The target is a VOC domain-containing protein from an Acidimicrobiia bacterium.

Target sequence: MAAPVVHVEVRGLDEGALAAFYRDIFGWERNESLSIGSYSVAEIGAGDLTAATGPVPDWSARSVTFYIQVDDIEETLQRIEAAGGARVMPRTVGPDFGSKHILVFTKFVDPAGNVVGLVETPRS

Starting minibinder: MSIQEKILAAVEEFMEEDPDLDFVELFELVSERLEGELQVNNPKNWLALATGVQYIVEFYLKEKANQ

Modelled complex:
């Protein structure tokens, strides 16, 4: 079964203008409960995706990326490496959102050089 | 304080105590400091908040490295 994309992000200089661009043209309305500072998050689609705009320190760091949800990040990273990709950060534990719900995510580089995210299905 | 202000204050405090912290160590410490601060009950939205925290920490570390 195909792994779902669950989060997309667009980062660039002048993040306020970038957020306004996606809001005005595509309806990406900032959800205050999901947004932190200049990282603006909208719920999109049928409510099954989040989309973000955010800043970068300089023009060369601008990016468009997405996060794929998988069952096991370490297993997936091994398959990525065997297929010509590479790890770019260690497996990372996110904030505790309560009661043993631990978010785990990372990033990899595909064989074409694109940086893409992974998030692990929560284990309760 | 806003969540962003809390993150930046925590980063500054942890880096002052241990300037050799790397990104993963710092991110995990900041994430523990925020326990209970991010009030979202829907697990599908947790990634969005975590990437926001990650980005703010990453941005601060890049600014420090450029000083």
């Amino acid at each position: 079964m195909a792994a779902p994309v669950v989060h997309v992000e667009v980062r660039g200089l002048d993040e306020g203008a970038l957020a306004a661009f996606y809001r005005d043209i595509f309806g990406w309305e900032r959800n205050e409960s999901l947004s932190i500072g200049s990282y603006s998050v909208a719920e999109i689609g049928a409510g099954d995706l989040t989309a973000a705009t955010g800043p970068v320190p300089d023009w060369s760091a601008r990016s468009v990326t997405f996060y794929i949800q998988v069952d096991d990040i370490e297993e997936t990273l091994q398959r990525i490496e065997a297929a010509g990709g590479a790890r770019v950060m260690p497996r990372t534990v996110g904030p505790d959102f309560g009661s043993k719900h631990i978010l785990v995510f990372t990033k990899f580089v595909d064989p074409a050089g694109n940086v893409v995210g992974l998030v692990e299905t929560p284990r309760s | 304080m806003s969540i962003q202000e809390k993150i930046l204050a925590a980063v500054e405090e942890f880096m002052e105590e241990d300037p050799d912290l790397d990104f993963v160590e710092l991110f995990e410490l900041v994430s523990e400091r925020l326990e209970g601060e991010l009030q979202v009950n829907n697990p599908k939205n947790w990634l969005a908040l975590a990437t926001g925290v990650q980005y703010i920490v990453e941005f601060y570390l890049k600014e420090k490295a450029n000083q």

All structures and effects on binding described here are computed, and none is measured.

What does K62L, in the binder's third helix, do to the starting design?

Result: The mutant ranks about the same, so the starting design remains the reference, the best design so far. Neither can be placed reliably on the target, which leaves no contacts to compare.

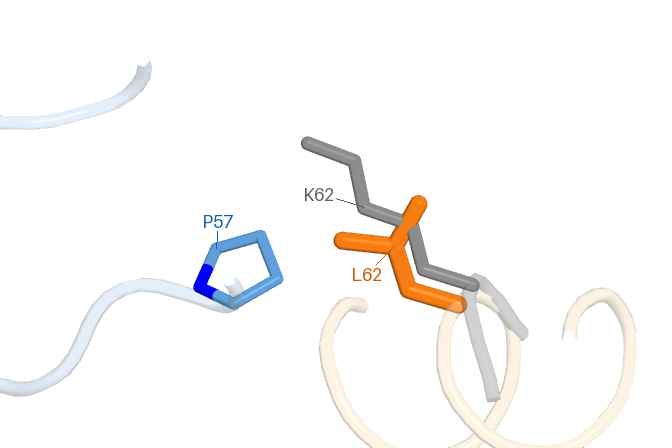
K62L is shown with target P57, with the old side chain gray, the new one orange and the target blue. Here and below, any dashes link polar atoms that lie close in one sampled model; the text counts only contacts that most of the models share.

How does K44A, in a binder loop, compare?

Result: The ranking is essentially unchanged and K44 stays. Removing the long, charged side chain leaves the binding mode unresolved.

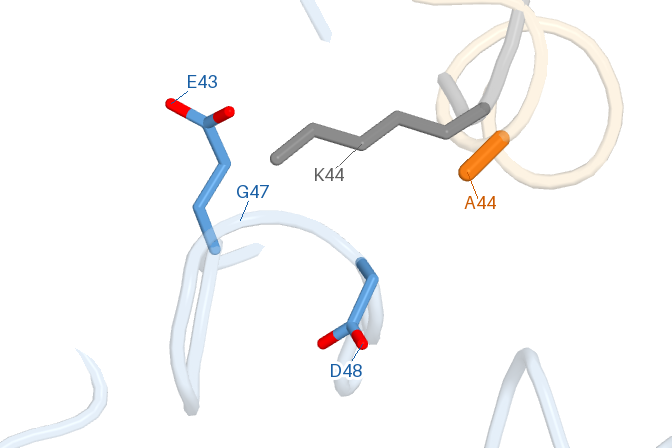
K44A is shown with target E43, G47 and D48.

What follows from T51L in the third helix?

Result: This mutant is predicted to bind better and becomes the reference. A defined binding mode emerges, with L51 against target Y39, Y67 and F105. Leucine probably suits this aromatic patch better than the smaller, polar threonine.

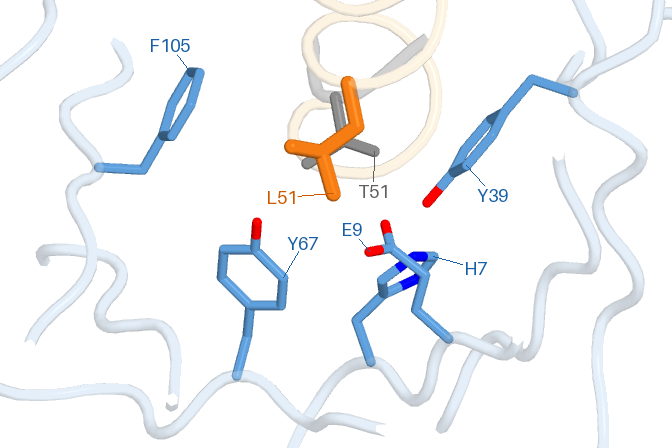
T51L is shown with target H7, E9, Y39, Y67 and F105.

With L51 in place, what does the loop change L38F do?

Result: The calculation has no clear preference, so L38 stays. Leucine already rests against target F97. Phenylalanine also reaches target I36, and binder L51 picks up target H7, but the extra contact brings no evident gain.

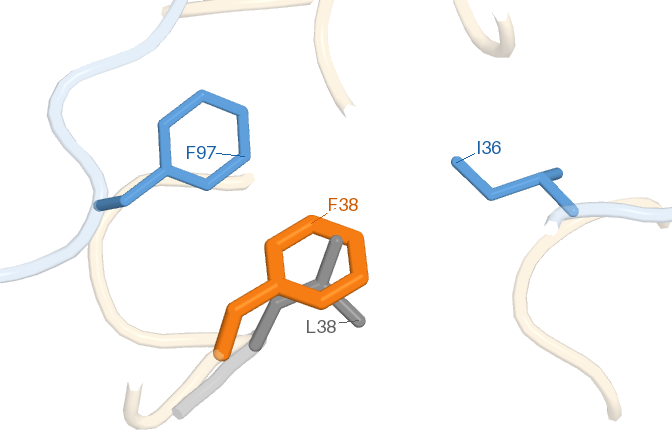
L38F is shown with target I36 and F97.

How do F27L and G36K in the second helix fare together with K62M?

Result: The mutant ranks lower and is dropped; its placement becomes uncertain. In the reference, F27 lies against target T92, G94 and F105, while K62 touches target P57 and forms a salt bridge with target D58. Binder G36 has no lasting contact. Losing either the ring or the charge could matter, but neither is tested separately here.

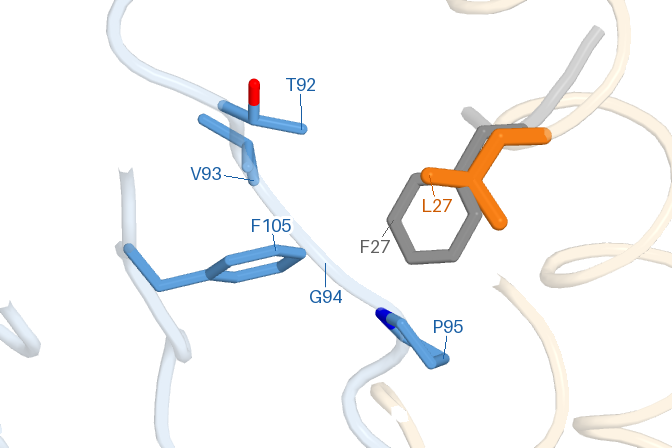
F27L is shown with target T92, V93, G94, P95 and F105.

What is the effect of E32Q in the second helix?

Result: Predicted binding is about the same, and E32 stays. Neither side chain engages the target consistently, and a new salt bridge from binder E58 to target R11 brings no clear benefit.

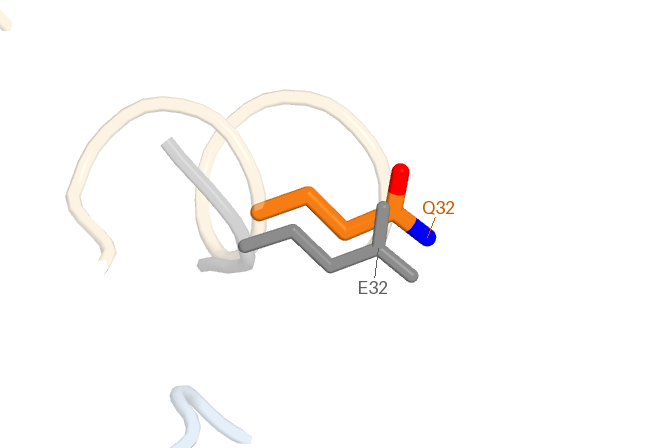
E32Q is shown with no target residue near enough to draw.

What happens when E28Q in the second helix joins L47W and I56V in the third?

Result: The mutant is predicted to bind far more tightly, and all three changes enter the reference. Where E28 only grazes target V93, Q28 hydrogen-bonds to its backbone, plausibly because an amide can donate a hydrogen bond. L47 sits against target H7, Y67, F105 and V119, whereas W47 merely brushes target V6, D48, T50 and L103. Binder position 56 stays in light contact with target I36.

The binder also shifts: its Q4 hydrogen-bonds to target S38 and its F23 meets target M89 and F105, while its I7, N45 and A48 leave target I36, L34 and V41, respectively. No single change can take the credit.

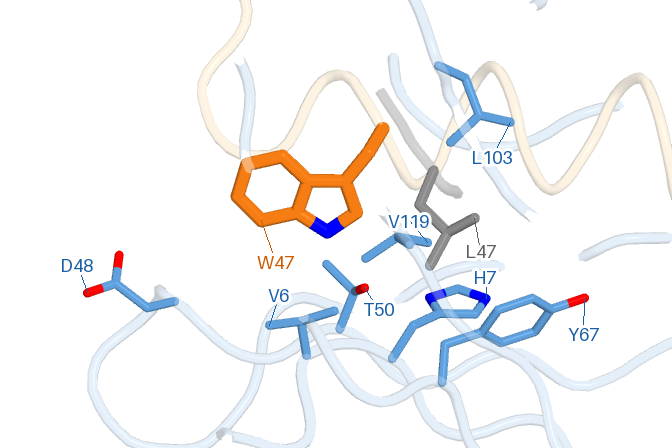
L47W is shown with target V6, H7, D48, T50, Y67, L103 and V119.

How does the loop respond to P43F?

Result: The calculation strongly disfavors it, and P43 stays. Proline only skims target H101, yet the mutant has no dependable binding mode. Proline's restricted backbone may shape the loop, or phenylalanine may be too bulky here.

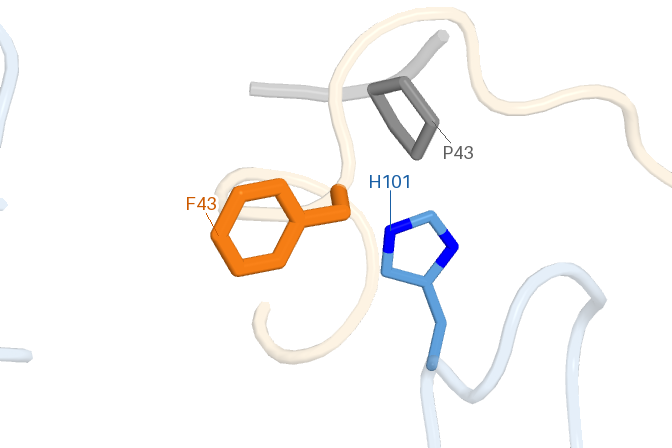
P43F is overlaid on the earlier design's pose, with target H101.

What does L49F in the third helix do?

Result: It ranks higher and joins the reference. F49 keeps leucine's contacts with target L34 and I36 and adds target F97, suggesting that the ring fills this hydrophobic patch more fully. Binder V40 gains a backbone-to-backbone hydrogen bond with the same F97, and binder V24 and N42 meet target M89 and L34, respectively.

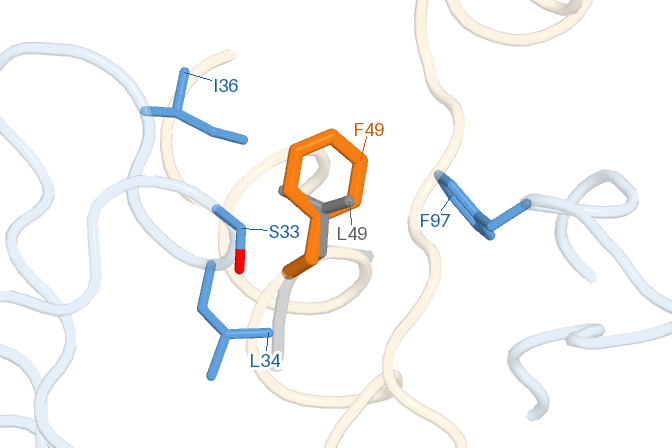
L49F is shown with target S33, L34, I36 and F97.

How do the loop changes N41L, P43F and N45K fare together?

Result: Predicted binding is much weaker, and the reference stands. Position 41 has no steady partner either way, and F43 meets target F97. K45 trades asparagine's hydrogen bond to target E43 for a salt bridge. The binder shifts, pulling its I3 off target I36 and its Q4 off target G37 and the S38 backbone. P43F is a plausible cause, given its effect alone, but the others may contribute.

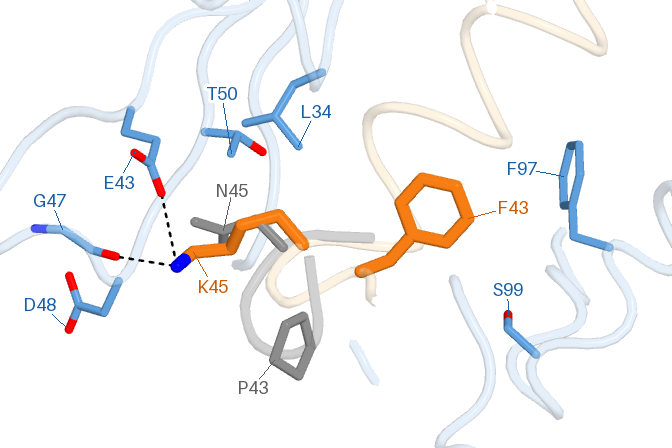
N45K and P43F are shown with target L34, E43, G47, D48, T50 and F97.

What does P43F do alone, now that F49 is present?

Result: It ranks far lower and is discarded. The binder again lacks a reliable position, which the loss of a faint contact with target H101 hardly explains.

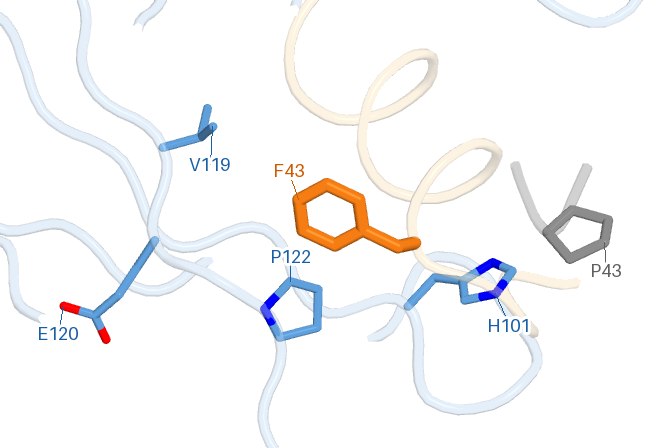
P43F is overlaid on the earlier design's pose, with target H101, V119, E120 and P122.

How does L38M in the loop compare?

Result: The mutant is predicted to bind much more weakly, so L38 stays. Both side chains touch target F97, but binder Q28 loses its bond to target V93, and binder E35 approaches the similarly negative target D96. Since phenylalanine is tolerated in an earlier reference, methionine's flexibility may be the problem; the local contact does not explain it.

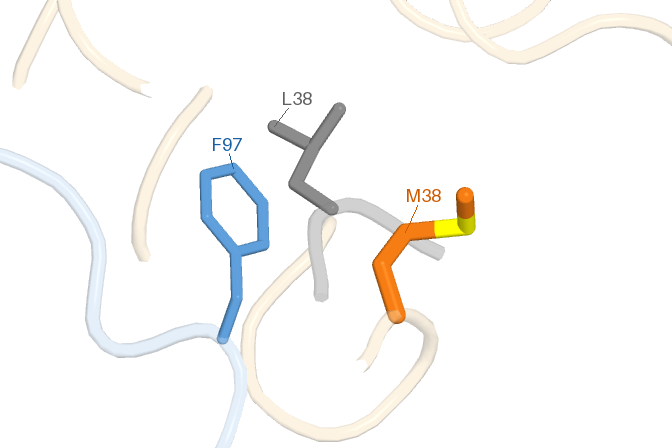
L38M is shown with target F97.

What comes of Q4Y in the first helix, combined with P43F and W47L?

Result: The set is strongly disfavored by the calculation and is not kept. Y4 lies against target I36 and G37 but lacks glutamine's hydrogen bonds to target S38. W47's contacts with target V6, Q69 and P122 give way to L47's with target H7 and V119, while F43 reaches target L103, V119 and P122. The binder moves and its V40 loses the bond to target F97. The three effects cannot be separated.

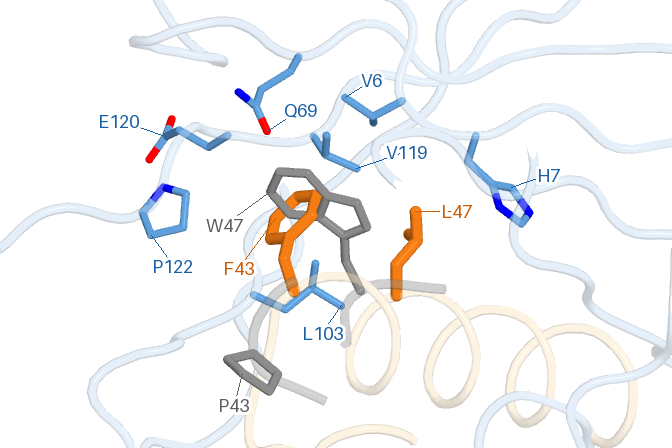
W47L and P43F are shown with target V6, H7, Q69, L103, V119 and P122.

What does E35K in the second helix do?

Result: It ranks far lower, and E35 stays. Glutamate lightly touches target D96, so a positive charge might seem attractive, yet the mutant cannot be placed with confidence. The contacts offer no explanation.

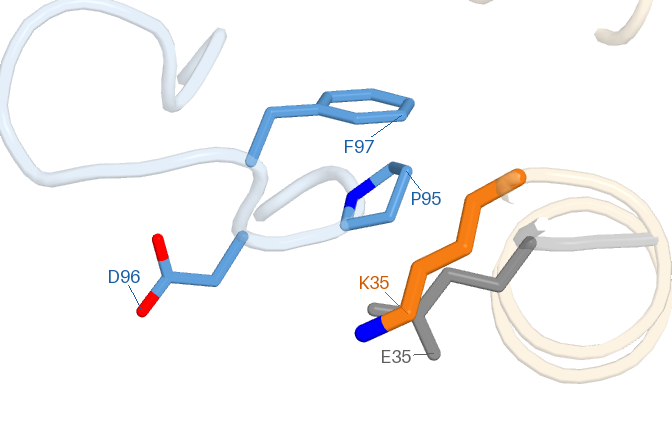
E35K is shown with target P95, D96 and F97.

How does I3L in the first helix fare?

Result: The mutant is predicted to bind worse and is dropped. Both isomers contact target I36, but hydrogen bonds from binder N42 to target E43 and binder Q54 to target K107 disappear, while binder Q39 gains one to the target G98 backbone. Different branching may subtly reseat the binder.

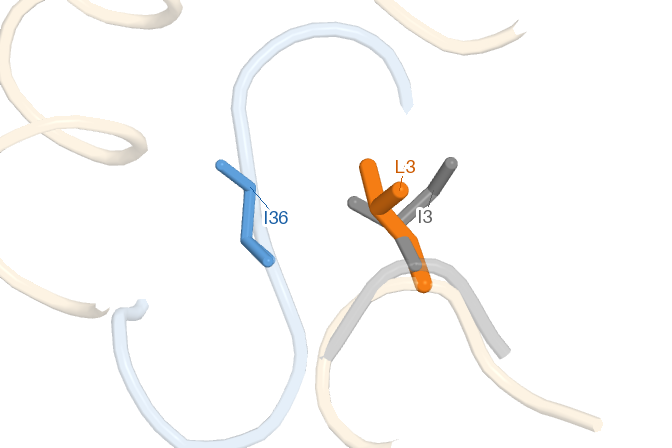
I3L is shown with target I36.

What happens with L38F and N45K in the loop plus W46Q in the third helix?

Result: The calculation disfavors the combination, leaving the reference unchanged. F38 still meets target F97. K45 touches target S33 but lacks asparagine's hydrogen bonds. Q46 bonds to the target backbone from F97 to K100, in place of tryptophan's packing across target H101, I102 and L103. The new bonds apparently fail to offset the losses, though no change is isolated.

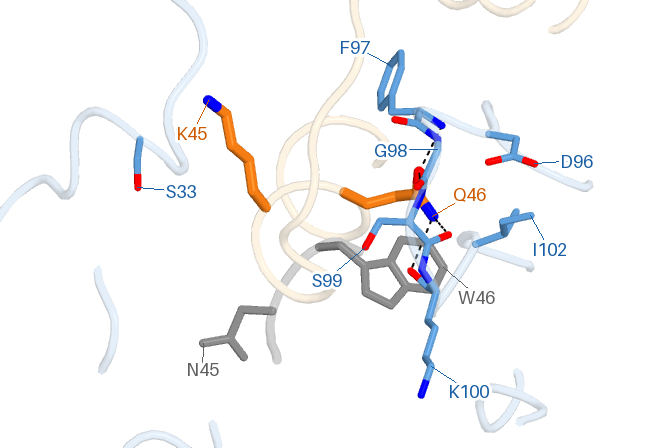
W46Q and N45K are shown with target S33, D96 through K100 and I102, with the old binder overlaid on the new pose.

How do E32Q and P43F fare alongside F59Q in the third helix?

Result: The mutant ranks much lower and is set aside, with no trustworthy binding mode. F59Q removes a ring that rests on target P55, V56 and P57, but P43F is damaging alone, so the ring's value remains uncertain.

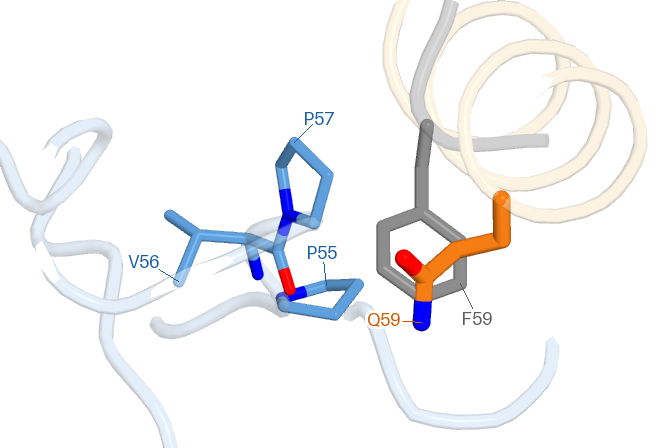
F59Q is shown with target P55, V56 and P57.

What is the effect of N45A in the loop?

Result: Predicted binding is far worse, and N45 stays. Asparagine hydrogen-bonds to target E43 and the G47 backbone and nestles against target T50. Alanine's methyl group cannot form those bonds, and the placement becomes uncertain, suggesting that N45 anchors the loop.

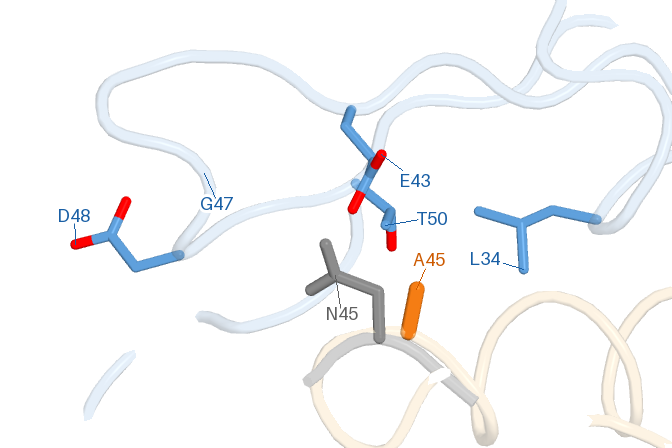
N45A is shown with target L34, E43, G47, D48 and T50.

The best design carries E28Q, L47W, L49F, T51L and I56V. It ranks far higher than the start and has a confidently predicted interface.

Its sequence is: MSIQEKILAAVEEFMEEDPDLDFVELFQLVSERLEGELQVNNPKNWWAFALGVQYVVEFYLKEKANQ

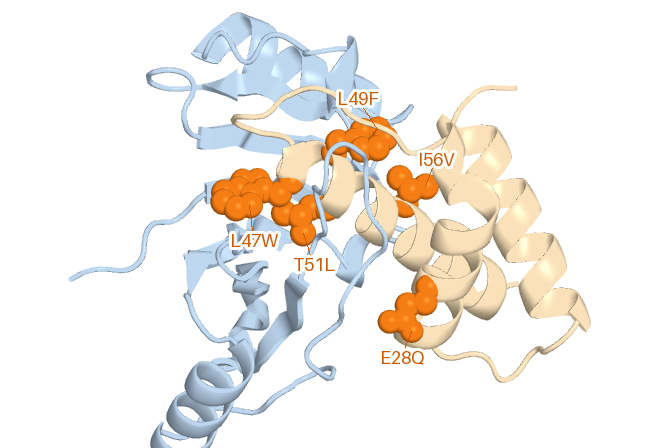
The whole complex is shown with the target pale blue, the binder pale orange and the changed side chains as orange spheres.

The predictions favor a third helix with substantial hydrophobic side chains: leucine at 51 against target H7, Y67, L103 and V119, and phenylalanine at 49 against target L34, I36 and F97. Single changes support both. The binder's aromatic F23, F27, W46, W47, Y55 and F59 extend the modelled interface, though their individual contributions are not isolated.

Around this packing, the predictions favor amides that form hydrogen bonds, most clearly N45 with target E43 and G47. Binder Q4, Q28 and Q54 play similar roles with target S38, V93 and K107, respectively. The calculation also favors keeping binder I3, E35 and P43, and avoiding phenylalanine at 43, methionine at 38, lysine at 35 and alanine at 45. Against this target, even a conservative swap, or a change at a position with little contact, can carry a large predicted cost.